# Tuning a minibinder against a bacterial alcohol dehydrogenase-like protein

The target was a bacterial protein with an iron-containing alcohol dehydrogenase-like C-terminal domain. Its site was largely helical, mixing hydrophobic side chains with histidines and other polar groups.

Target sequence: MDAVCHLLEPYFNGPDPNTPLQDRMAEGLIRIIMDATEICIKDPEDYEARATMMWASSLALCGLTKAGVGHHHFPVHLIEHAVSVLFSVAHGAGLAALLPGWMSWRAHDHPKKPAQFGERIWGISGKDLSEKAEAGIDALRSWFDSIGCPKSLSDIGIRNEDHERLAENAMLQAEIWGISNTYSVENIKAVLAYCQS

Starting 86-residue binder: GGIDFKELQKQLMRYTSLYEKLVDLEIEYGKLQVKNDPKDKKLMEKTFKEIKETANEMKKTYKKISKIMLGFELPPENEENFFPFN

Modelled complex:
Amino acid sequence: MDAVCHLLEPYFNGPDPNTPLQDRMAEGLIRIIMDATEICIKDPEDYEARATMMWASSLALCGLTKAGVGHHHFPVHLIEHAVSVLFSVAHGAGLAALLPGWMSWRAHDHPKKPAQFGERIWGISGKDLSEKAEAGIDALRSWFDSIGCPKSLSDIGIRNEDHERLAENAMLQAEIWGISNTYSVENIKAVLAYCQS
Amino acid sequence: GGIDFKELQKQLMRYTSLYEKLVDLEIEYGKLQVKNDPKDKKLMEKTFKEIKETANEMKKTYKKISKIMLGFELPPENEENFFPFN
């Protein structure tokens, strides 16, 4: 899950709308990771799938696929830190619970890359960017279900009443690391609302 | 000529190991902050320093990886705002 988030956060969140090379590299790694994951679930001892997973995940984490996309940040990772700290949830599970909702939140006002994701990763067609975006994000939620990952905060036992303290902890970390100008308790809570279910 | 794939694999595995260490340190630091016990002040300072050192090693490893794959070093995209918890 961490590798997938590292590919998708800059893909959805990058400031430059015209990054065709970076987009294609990220899309290729996403497909390879997803395919290898499905093989590894069916046969955990499949050497080729495990080797492919290690190569693709390592390349995703090192960040070469986002070279040249401009300044960006990792809001899902920031918020997940609060989830791991306050609820002792495994890092990968916390990321999986947050990612689809964050993607929907981003797509609401910036549907172009989310629609591209739906079209290129999931083969979704049509003219309406918002419809393609949400269909692609829903396909990701269904895939998370199929591989046993949480897809929402409710899947990991987080409730609406927990959102304030999650947002406050995430904001504290943003302040400590000097990135607080990008975030507020209110915009983090808005993201959390998209992630609840 | 060509890419030294053994060295590339070594550096990618090092980057992944440093990343996993960084995540663990950030969560540990966050738990100490929530606990907010004055007895932990030295441990918190040590953990914070270790986070910064690990992030710097990741930055160096990234540059080695880019040099292996591209023939020259690329700066990390967020070099000015490199975030130790991503």
């Amino acid at each position: 899950m961490d590798a997938v988030c590292h590919l998708l956060e800059p893909y959805f969140n990058g400031p430059d709308p015209n990054t065709p090379l970076q987009d294609r590299m990220a899309e290729g790694l996403i497909r390879i990771i997803m395919d290898a994951t499905e093989i590894c679930i069916k046969d955990p001892e499949d050497y080729e799938a495990r080797a492919t997973m290690m190569w693709a995940s390592s390349l995703a984490l090192c960040g070469l696929t986002k070279a040249g996309v401009g300044h960006h940040h990792f809001p899902v990772h920031l918020i997940e830190h609060a989830v791991s700290v306050l609820f002792s949830v495994a890092h990968g599970a916390g990321l999986a619970a947050l990612l689809p909702g964050w993607m929907s939140w981003r797509a609401h006002d910036h549907p172009k890359k989310p629609a591209q994701f739906g079209e290129r990763i999931w083969g979704i067609s049509g003219k309406d960017l918002s419809e393609k975006a949400e269909a692609g994000i829903d396909a990701l939620r269904s895939w998370f279900d199929s591989i046993g990952c949480p897809k929402s905060l409710s899947d990991i036992g987080i409730r609406n009443e927990d959102h304030e303290r999650l947002a406050e902890n995430a904001m504290l970390q943003a302040e400590i690391w000097g990135i607080s100008n990008t975030y507020s308790v209110e915009n983090i809570k808005a993201v959390l609302a998209y992630c609840q279910s | 000529g060509g890419i030294d794939f053994k060295e590339l694999q070594k550096q990618l595995m090092r980057y992944t190991s440093l990343y996993e260490k960084l995540v663990d340190l950030e969560i540990e630091y966050g738990k100490l902050q929530v606990k907010n016990d004055p007895k932990d002040k030295k441990l918190m300072e040590k953990t914070f320093k270790e986070i910064k050192e690990t992030a710097n090693e990741m930055k160096k490893t990234y540059k080695k990886i880019s040099k292996i794959m591209l023939g020259f070093e690329l700066p990390p995209e967020n070099e000015e705002n490199f975030f130790p918890f991503n």

The binder's first helix ran across the site from target Trp55 to target Leu86, while its second helix and a trailing loop added further contacts. Every structure and outcome here was computed, and none was measured. Each mutant was compared with the incumbent, the best design up to that point.

## Mutant 1

The combination p.Glu26Asn/p.Asn56Lys/p.Met69Phe outperformed the starting design in silico and became the incumbent. Binder Glu26 had made a backbone hydrogen bond to target His81. Asparagine instead bonded to target Gln173 and Trp177, plausibly because its amide can both donate and accept. On the second helix, position 56 stayed off the target, and Phe69 kept target Leu64 but lost Leu59. No single mutation could take the credit.

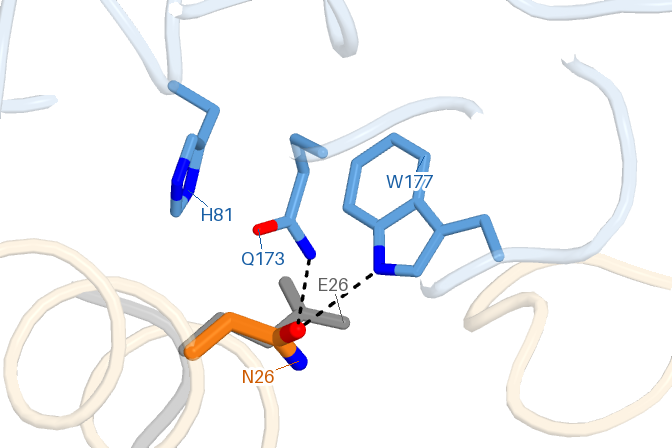
Binder p.Glu26Asn, old side chain gray and new orange, with target His81, Gln173 and Trp177 in blue. In every panel, a dashed line is a polar contact in that particular model; the text goes by what most predictions agree on, which may be fewer bonds.

## Mutant 2

On its own, p.Phe82Leu outperformed the incumbent in silico and was carried forward. The binder's loop phenylalanine had only grazed target Ile176 and Trp177, whereas leucine settled against Trp177. A smaller, branched side chain probably fitted better, even though binder Asn26 lost its bond to that tryptophan.

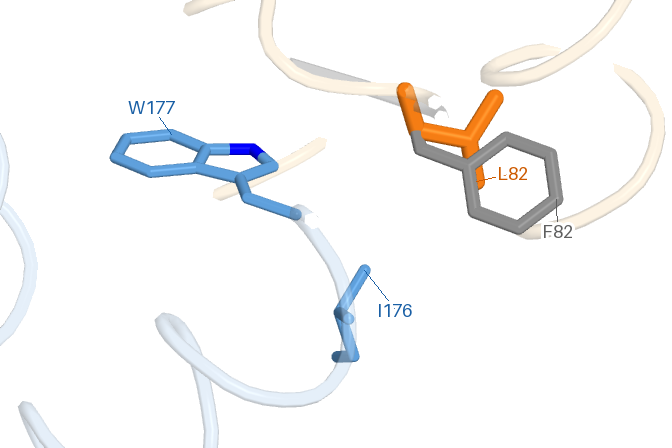
Binder p.Phe82Leu with target Ile176 and Trp177.

## Mutant 3

With p.Tyr15Met/p.Thr16His/p.Phe69Met, the design underperformed in silico. In the first helix, binder Met15 kept target Cys62 but gave up Leu61. Binder His16 picked up that leucine and preserved the hydrogen bond to target Ser58, while binder Met69 still touched target Leu64. Losing two broad aromatic faces may have thinned the packing.

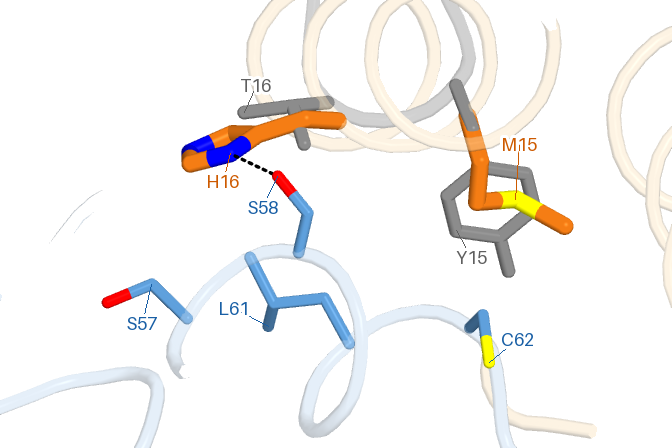
Binder p.Thr16His/p.Tyr15Met with target Ser58, Leu61 and Cys62.

## Mutant 4

Three reversions, p.Asn26Glu/p.Lys56Asn/p.Leu82Phe, underperformed badly in silico. Binder Glu26 bonded to target His81 rather than Gln173, binder Phe82 lost hold of target Trp177, and binder position 56 remained clear. Both changes at the interface probably contributed.

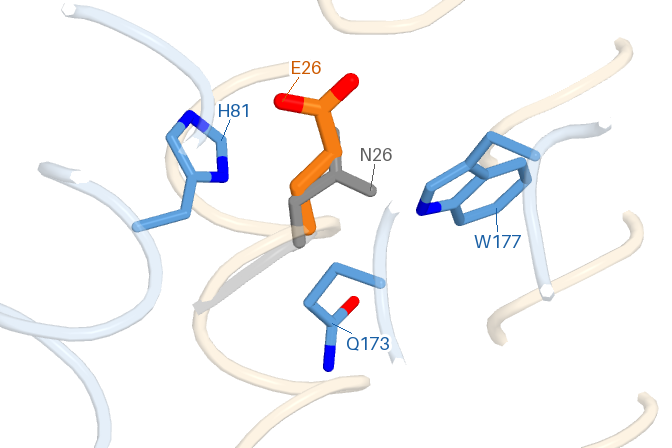
Binder p.Asn26Glu with target His81, Gln173 and Trp177.

## Mutant 5

In silico, p.Phe5Asn/p.Tyr15Asn/p.Ser66Ala underperformed by a wide margin. Like methionine before it, asparagine at binder position 15 touched target Cys62 but missed Leu61, suggesting that a ring helped span the pair. Binder Asn5 lost a faint contact with target Trp55, and binder position 66 still only brushed target Leu64.

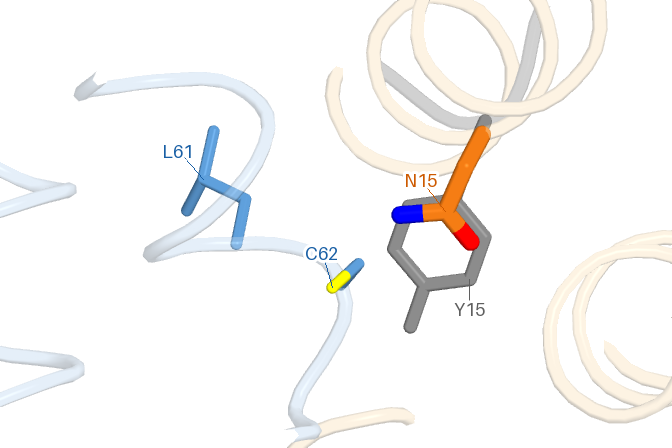
Binder p.Tyr15Asn with target Leu61 and Cys62.

## Mutant 6

Next, p.Ala55Ser/p.Glu77Asp/p.Phe83Ser outperformed the incumbent in silico and replaced it. In the loop, binder Glu77 had skimmed target Gly70 and His71, while the shorter aspartate formed a salt bridge with target Lys66. Binder Ser83 gave up packing against target Phe74, Trp177 and Ile179, but binder Asn81 reached Ile179 and Asn26 regained its bond to Trp177. Binder position 55 touched nothing steadily. The salt bridge was a plausible, though unisolated, source of the gain.

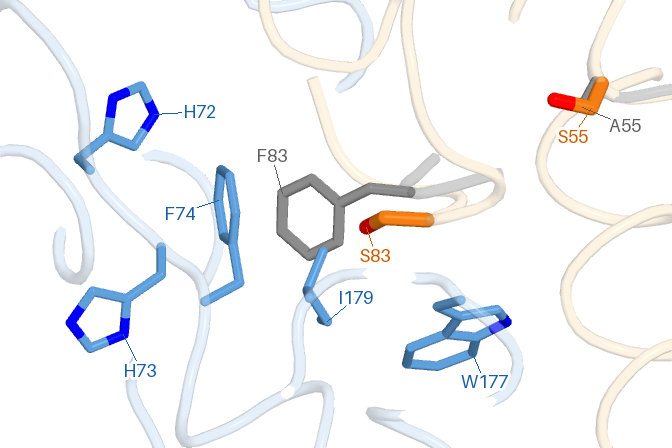
Binder p.Phe83Ser/p.Ala55Ser with target Phe74, Trp177 and Ile179.

## Mutant 7

The set p.Tyr19Trp/p.Leu70Asn/p.Ser83Asn underperformed heavily in silico. Binder Trp19 reproduced tyrosine's contacts with target Asp2, His6 and Leu61, and binder Asn83 gained packing on target Ile179. However, polar Asn70 on the second helix abandoned target Leu64, and binder Asn26 lost target Gln173 and Trp177. Those losses may have mattered most.

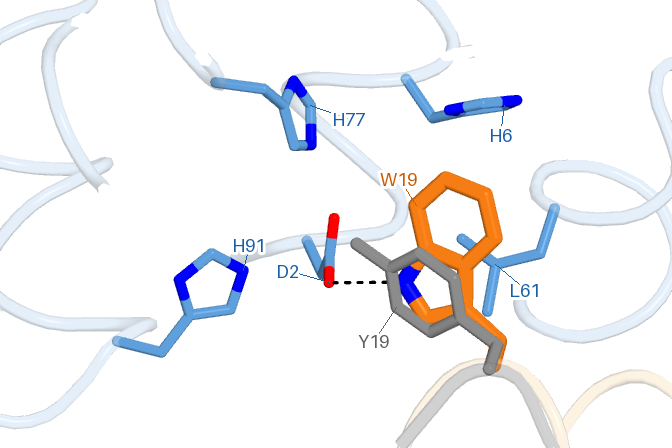
Binder p.Tyr19Trp with target Asp2, His6 and Leu61.

## Mutant 8

For p.Tyr15Lys/p.Asn26Leu/p.Asn81Ser, the result was marked underperformance in silico. Binder Leu26 still lay against target Trp177, but its hydrocarbon side chain could not replace asparagine's hydrogen bonds. Binder Lys15 traded packing on target Leu61 for a bond to its backbone, and binder Ser81 let go of target Ile179. The salt bridge also disappeared.

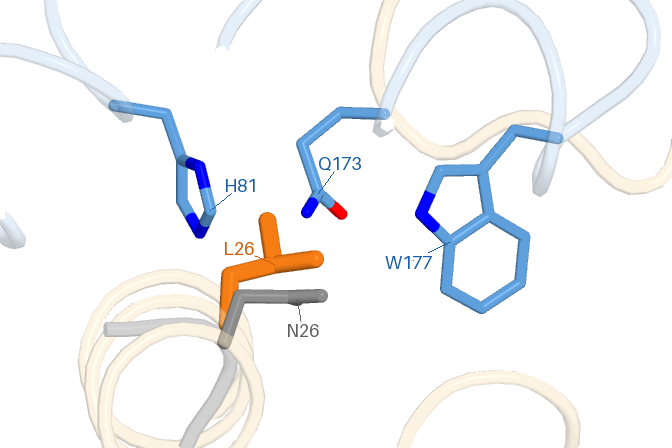
Binder p.Asn26Leu with target His81, Gln173 and Trp177.

## Mutant 9

The incumbent far outperformed p.Lys31Arg/p.Asp77Glu/p.Leu82Phe in silico. One carbon longer than aspartate, binder Glu77 bonded to the backbone of target Gly68 instead of pairing with Lys66, so charge alone seemed insufficient. Binder Phe82 touched target Trp177 without leucine's backbone hydrogen bond. In the first helix, Arg31 stayed on target Val85 but bonded to the backbone of Ser84 rather than to Ser88.

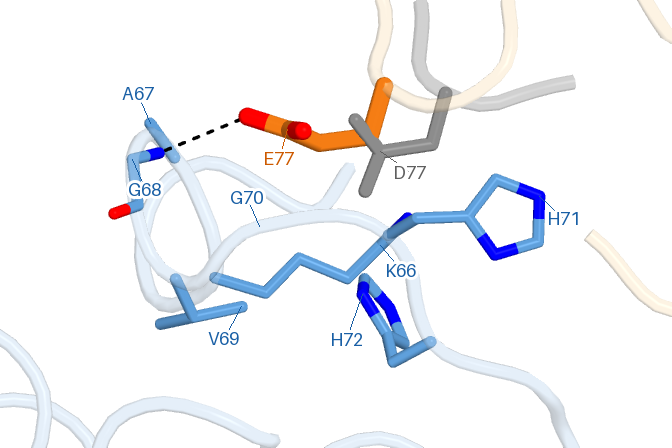
Binder p.Asp77Glu with target Lys66, Gly68 and His72.

## Mutant 10

A lone mutation, p.Tyr62Val, underperformed sharply in silico. From the second helix, tyrosine had covered target Cys62 and Leu64, and valine was apparently too short to reach either. Binder Leu70, Asp77 and Asn81 lost contacts too, suggesting that the ring helped seat its surroundings.

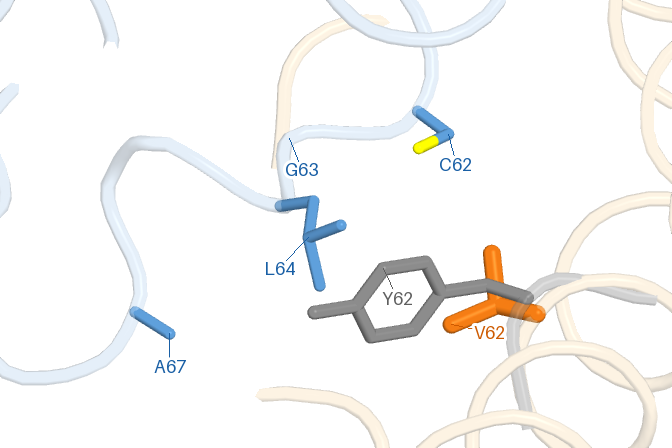
Binder p.Tyr62Val with target Cys62 and Leu64.

## Mutant 11

Together, p.Leu8Ala/p.Tyr19Glu/p.Leu82Asn underperformed severely in silico. Binder Tyr19 had hydrogen-bonded to target Asp2 and rested on His6 and Leu61. Glutamate instead put a negative charge beside that aspartate, probably causing repulsion. Binder Ala8 and Asn82 kept only glancing contact with target Trp55 and Trp177, respectively, where leucines had packed.

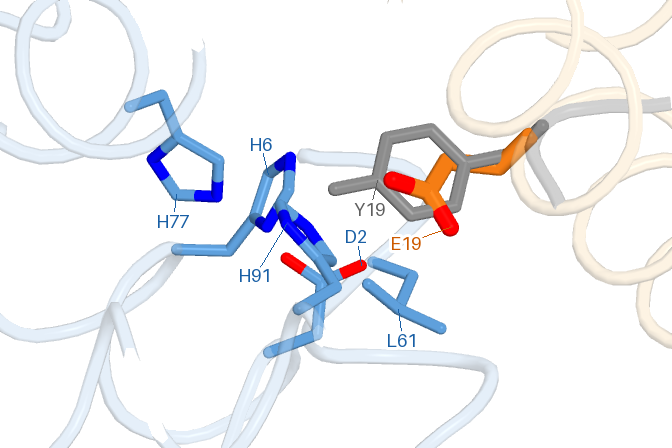
Binder p.Tyr19Glu with target Asp2, His6 and Leu61.

## Mutant 12

The single reversion p.Leu82Phe greatly underperformed the incumbent in silico. Leucine's packing and backbone bond with target Trp177 both vanished, and binder Asn26 lost target Gln173 and Trp177. As in mutant 2, the bulkier ring seemed a poor fit for this loop position.

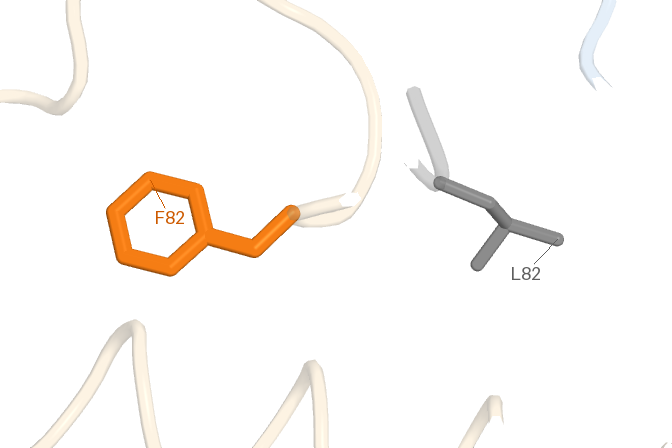
Binder p.Leu82Phe, with the old binder laid onto the new pose and no target residue near enough to draw.

## Mutant 13

The aromatic swaps p.Tyr15Phe/p.Tyr62Phe/p.Phe69Tyr underperformed substantially in silico. All three rings kept their partners among target Leu61, Cys62 and Leu64, so local contacts did not explain the result. Farther away, binder Asn26 again lost target Gln173 and Trp177.

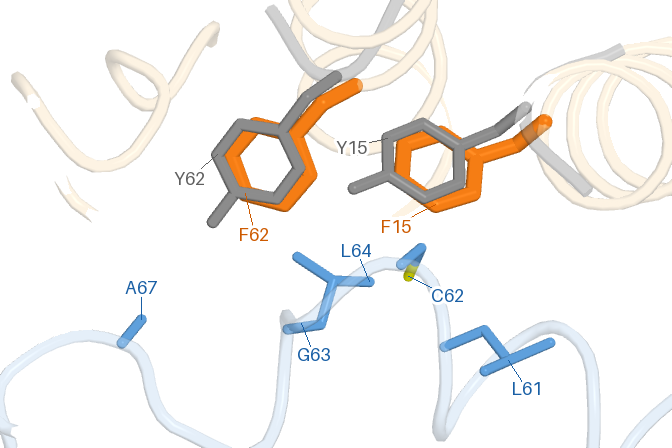
Binder p.Tyr62Phe/p.Tyr15Phe with target Leu61, Cys62 and Leu64.

## Mutant 14

Introducing p.Ser66Asp/p.Leu74Ile/p.Asp77Val led to steep underperformance in silico. Uncharged valine at binder position 77 could not form the salt bridge with target Lys66, a likely cost. Binder positions 66 and 74 also lost their light touches on target Leu64 and Ala67, respectively.

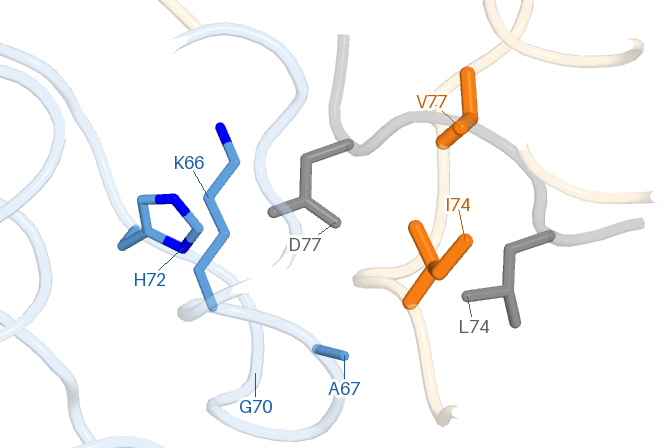
Binder p.Asp77Val/p.Leu74Ile with target Lys66 and Ala67.

## Mutant 15

In silico, p.Thr16Lys/p.Tyr62Arg/p.Ser83Phe underperformed the incumbent by a long way. Binder Arg62 bonded to the backbone of target Cys62 but lost tyrosine's packing, and its charge probably suited this hydrophobic patch poorly. Binder Lys16 dropped the hydrogen bond to target Ser58. Binder Phe83 gained packing on target Trp177, evidently without compensating.

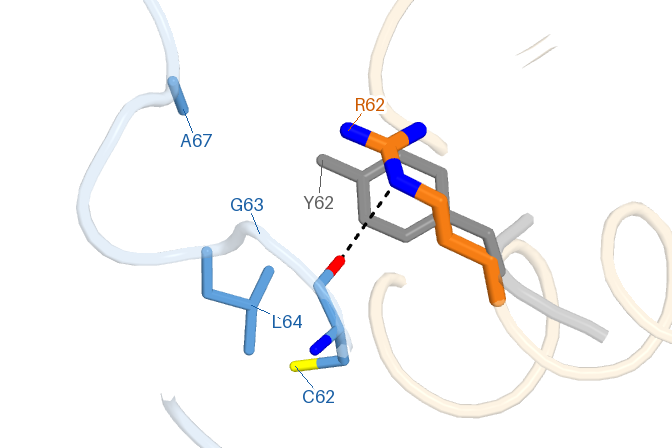
Binder p.Tyr62Arg with target Cys62 and Leu64.

## Mutant 16

The trio p.Phe5His/p.Gln33Glu/p.Tyr62Trp strongly underperformed in silico. Binder Trp62 extended tyrosine's footprint to target Gly63 and Ala67, and binder Glu33 added a bond to target Gln173, while binder His5 drifted off target Trp55. Binder Asn26 shifted from target Gln173 and Trp177 to His81, so the added local contact may have come at the expense of the overall fit.

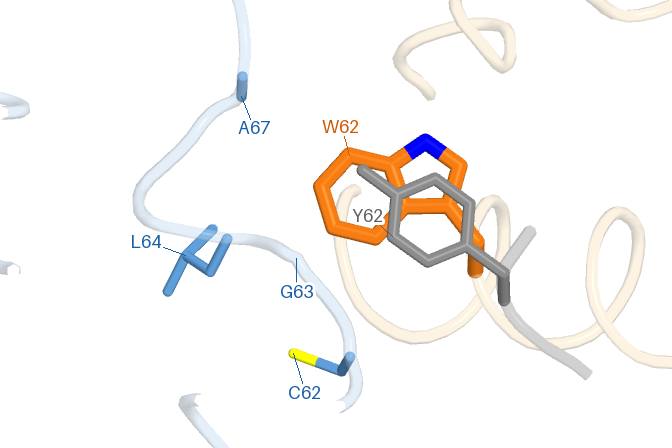
Binder p.Tyr62Trp with target Cys62, Gly63, Leu64 and Ala67.

## What this target wants

The best design was mutant 6, which far outperformed the start in silico and had a confidently predicted interface. It carried p.Glu26Asn/p.Ala55Ser/p.Asn56Lys/p.Met69Phe/p.Glu77Asp/p.Phe82Leu/p.Phe83Ser.

Final sequence: GGIDFKELQKQLMRYTSLYEKLVDLNIEYGKLQVKNDPKDKKLMEKTFKEIKETSKEMKKTYKKISKIFLGFELPPDNEENLSPFN

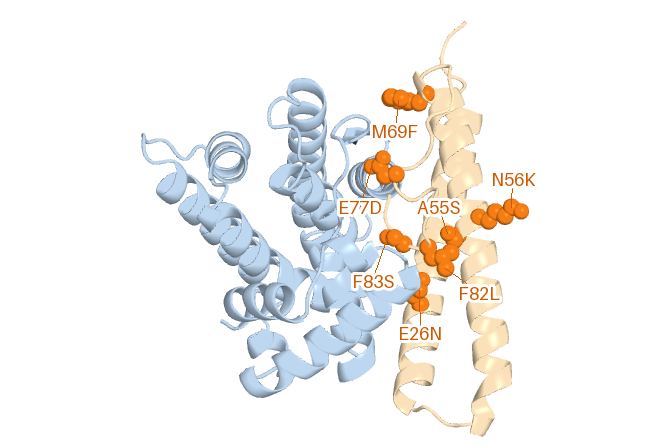
The final complex, target pale blue and binder pale orange, with side chains that differ from the start as orange spheres.

The predictions favored binder leucines at 8 and 12 against target Trp55, and tyrosines at binder positions 15, 19 and 62 around target Leu61, Cys62 and Leu64, backed by hydrophobic side chains at 69 and 70. They also favored a compact leucine at binder position 82 against target Trp177. Preferred polar partners were binder Thr16 for target Ser58, binder Asn26 for target Gln173 and Trp177, and binder Asp77 for target Lys66.

The clearest things to avoid, each tested alone, were phenylalanine at binder position 82 and valine at 62. Combined mutations also argued against an acid facing target Asp2, a longer or uncharged residue at binder position 77, and changes that pulled binder Asn26 from its partners.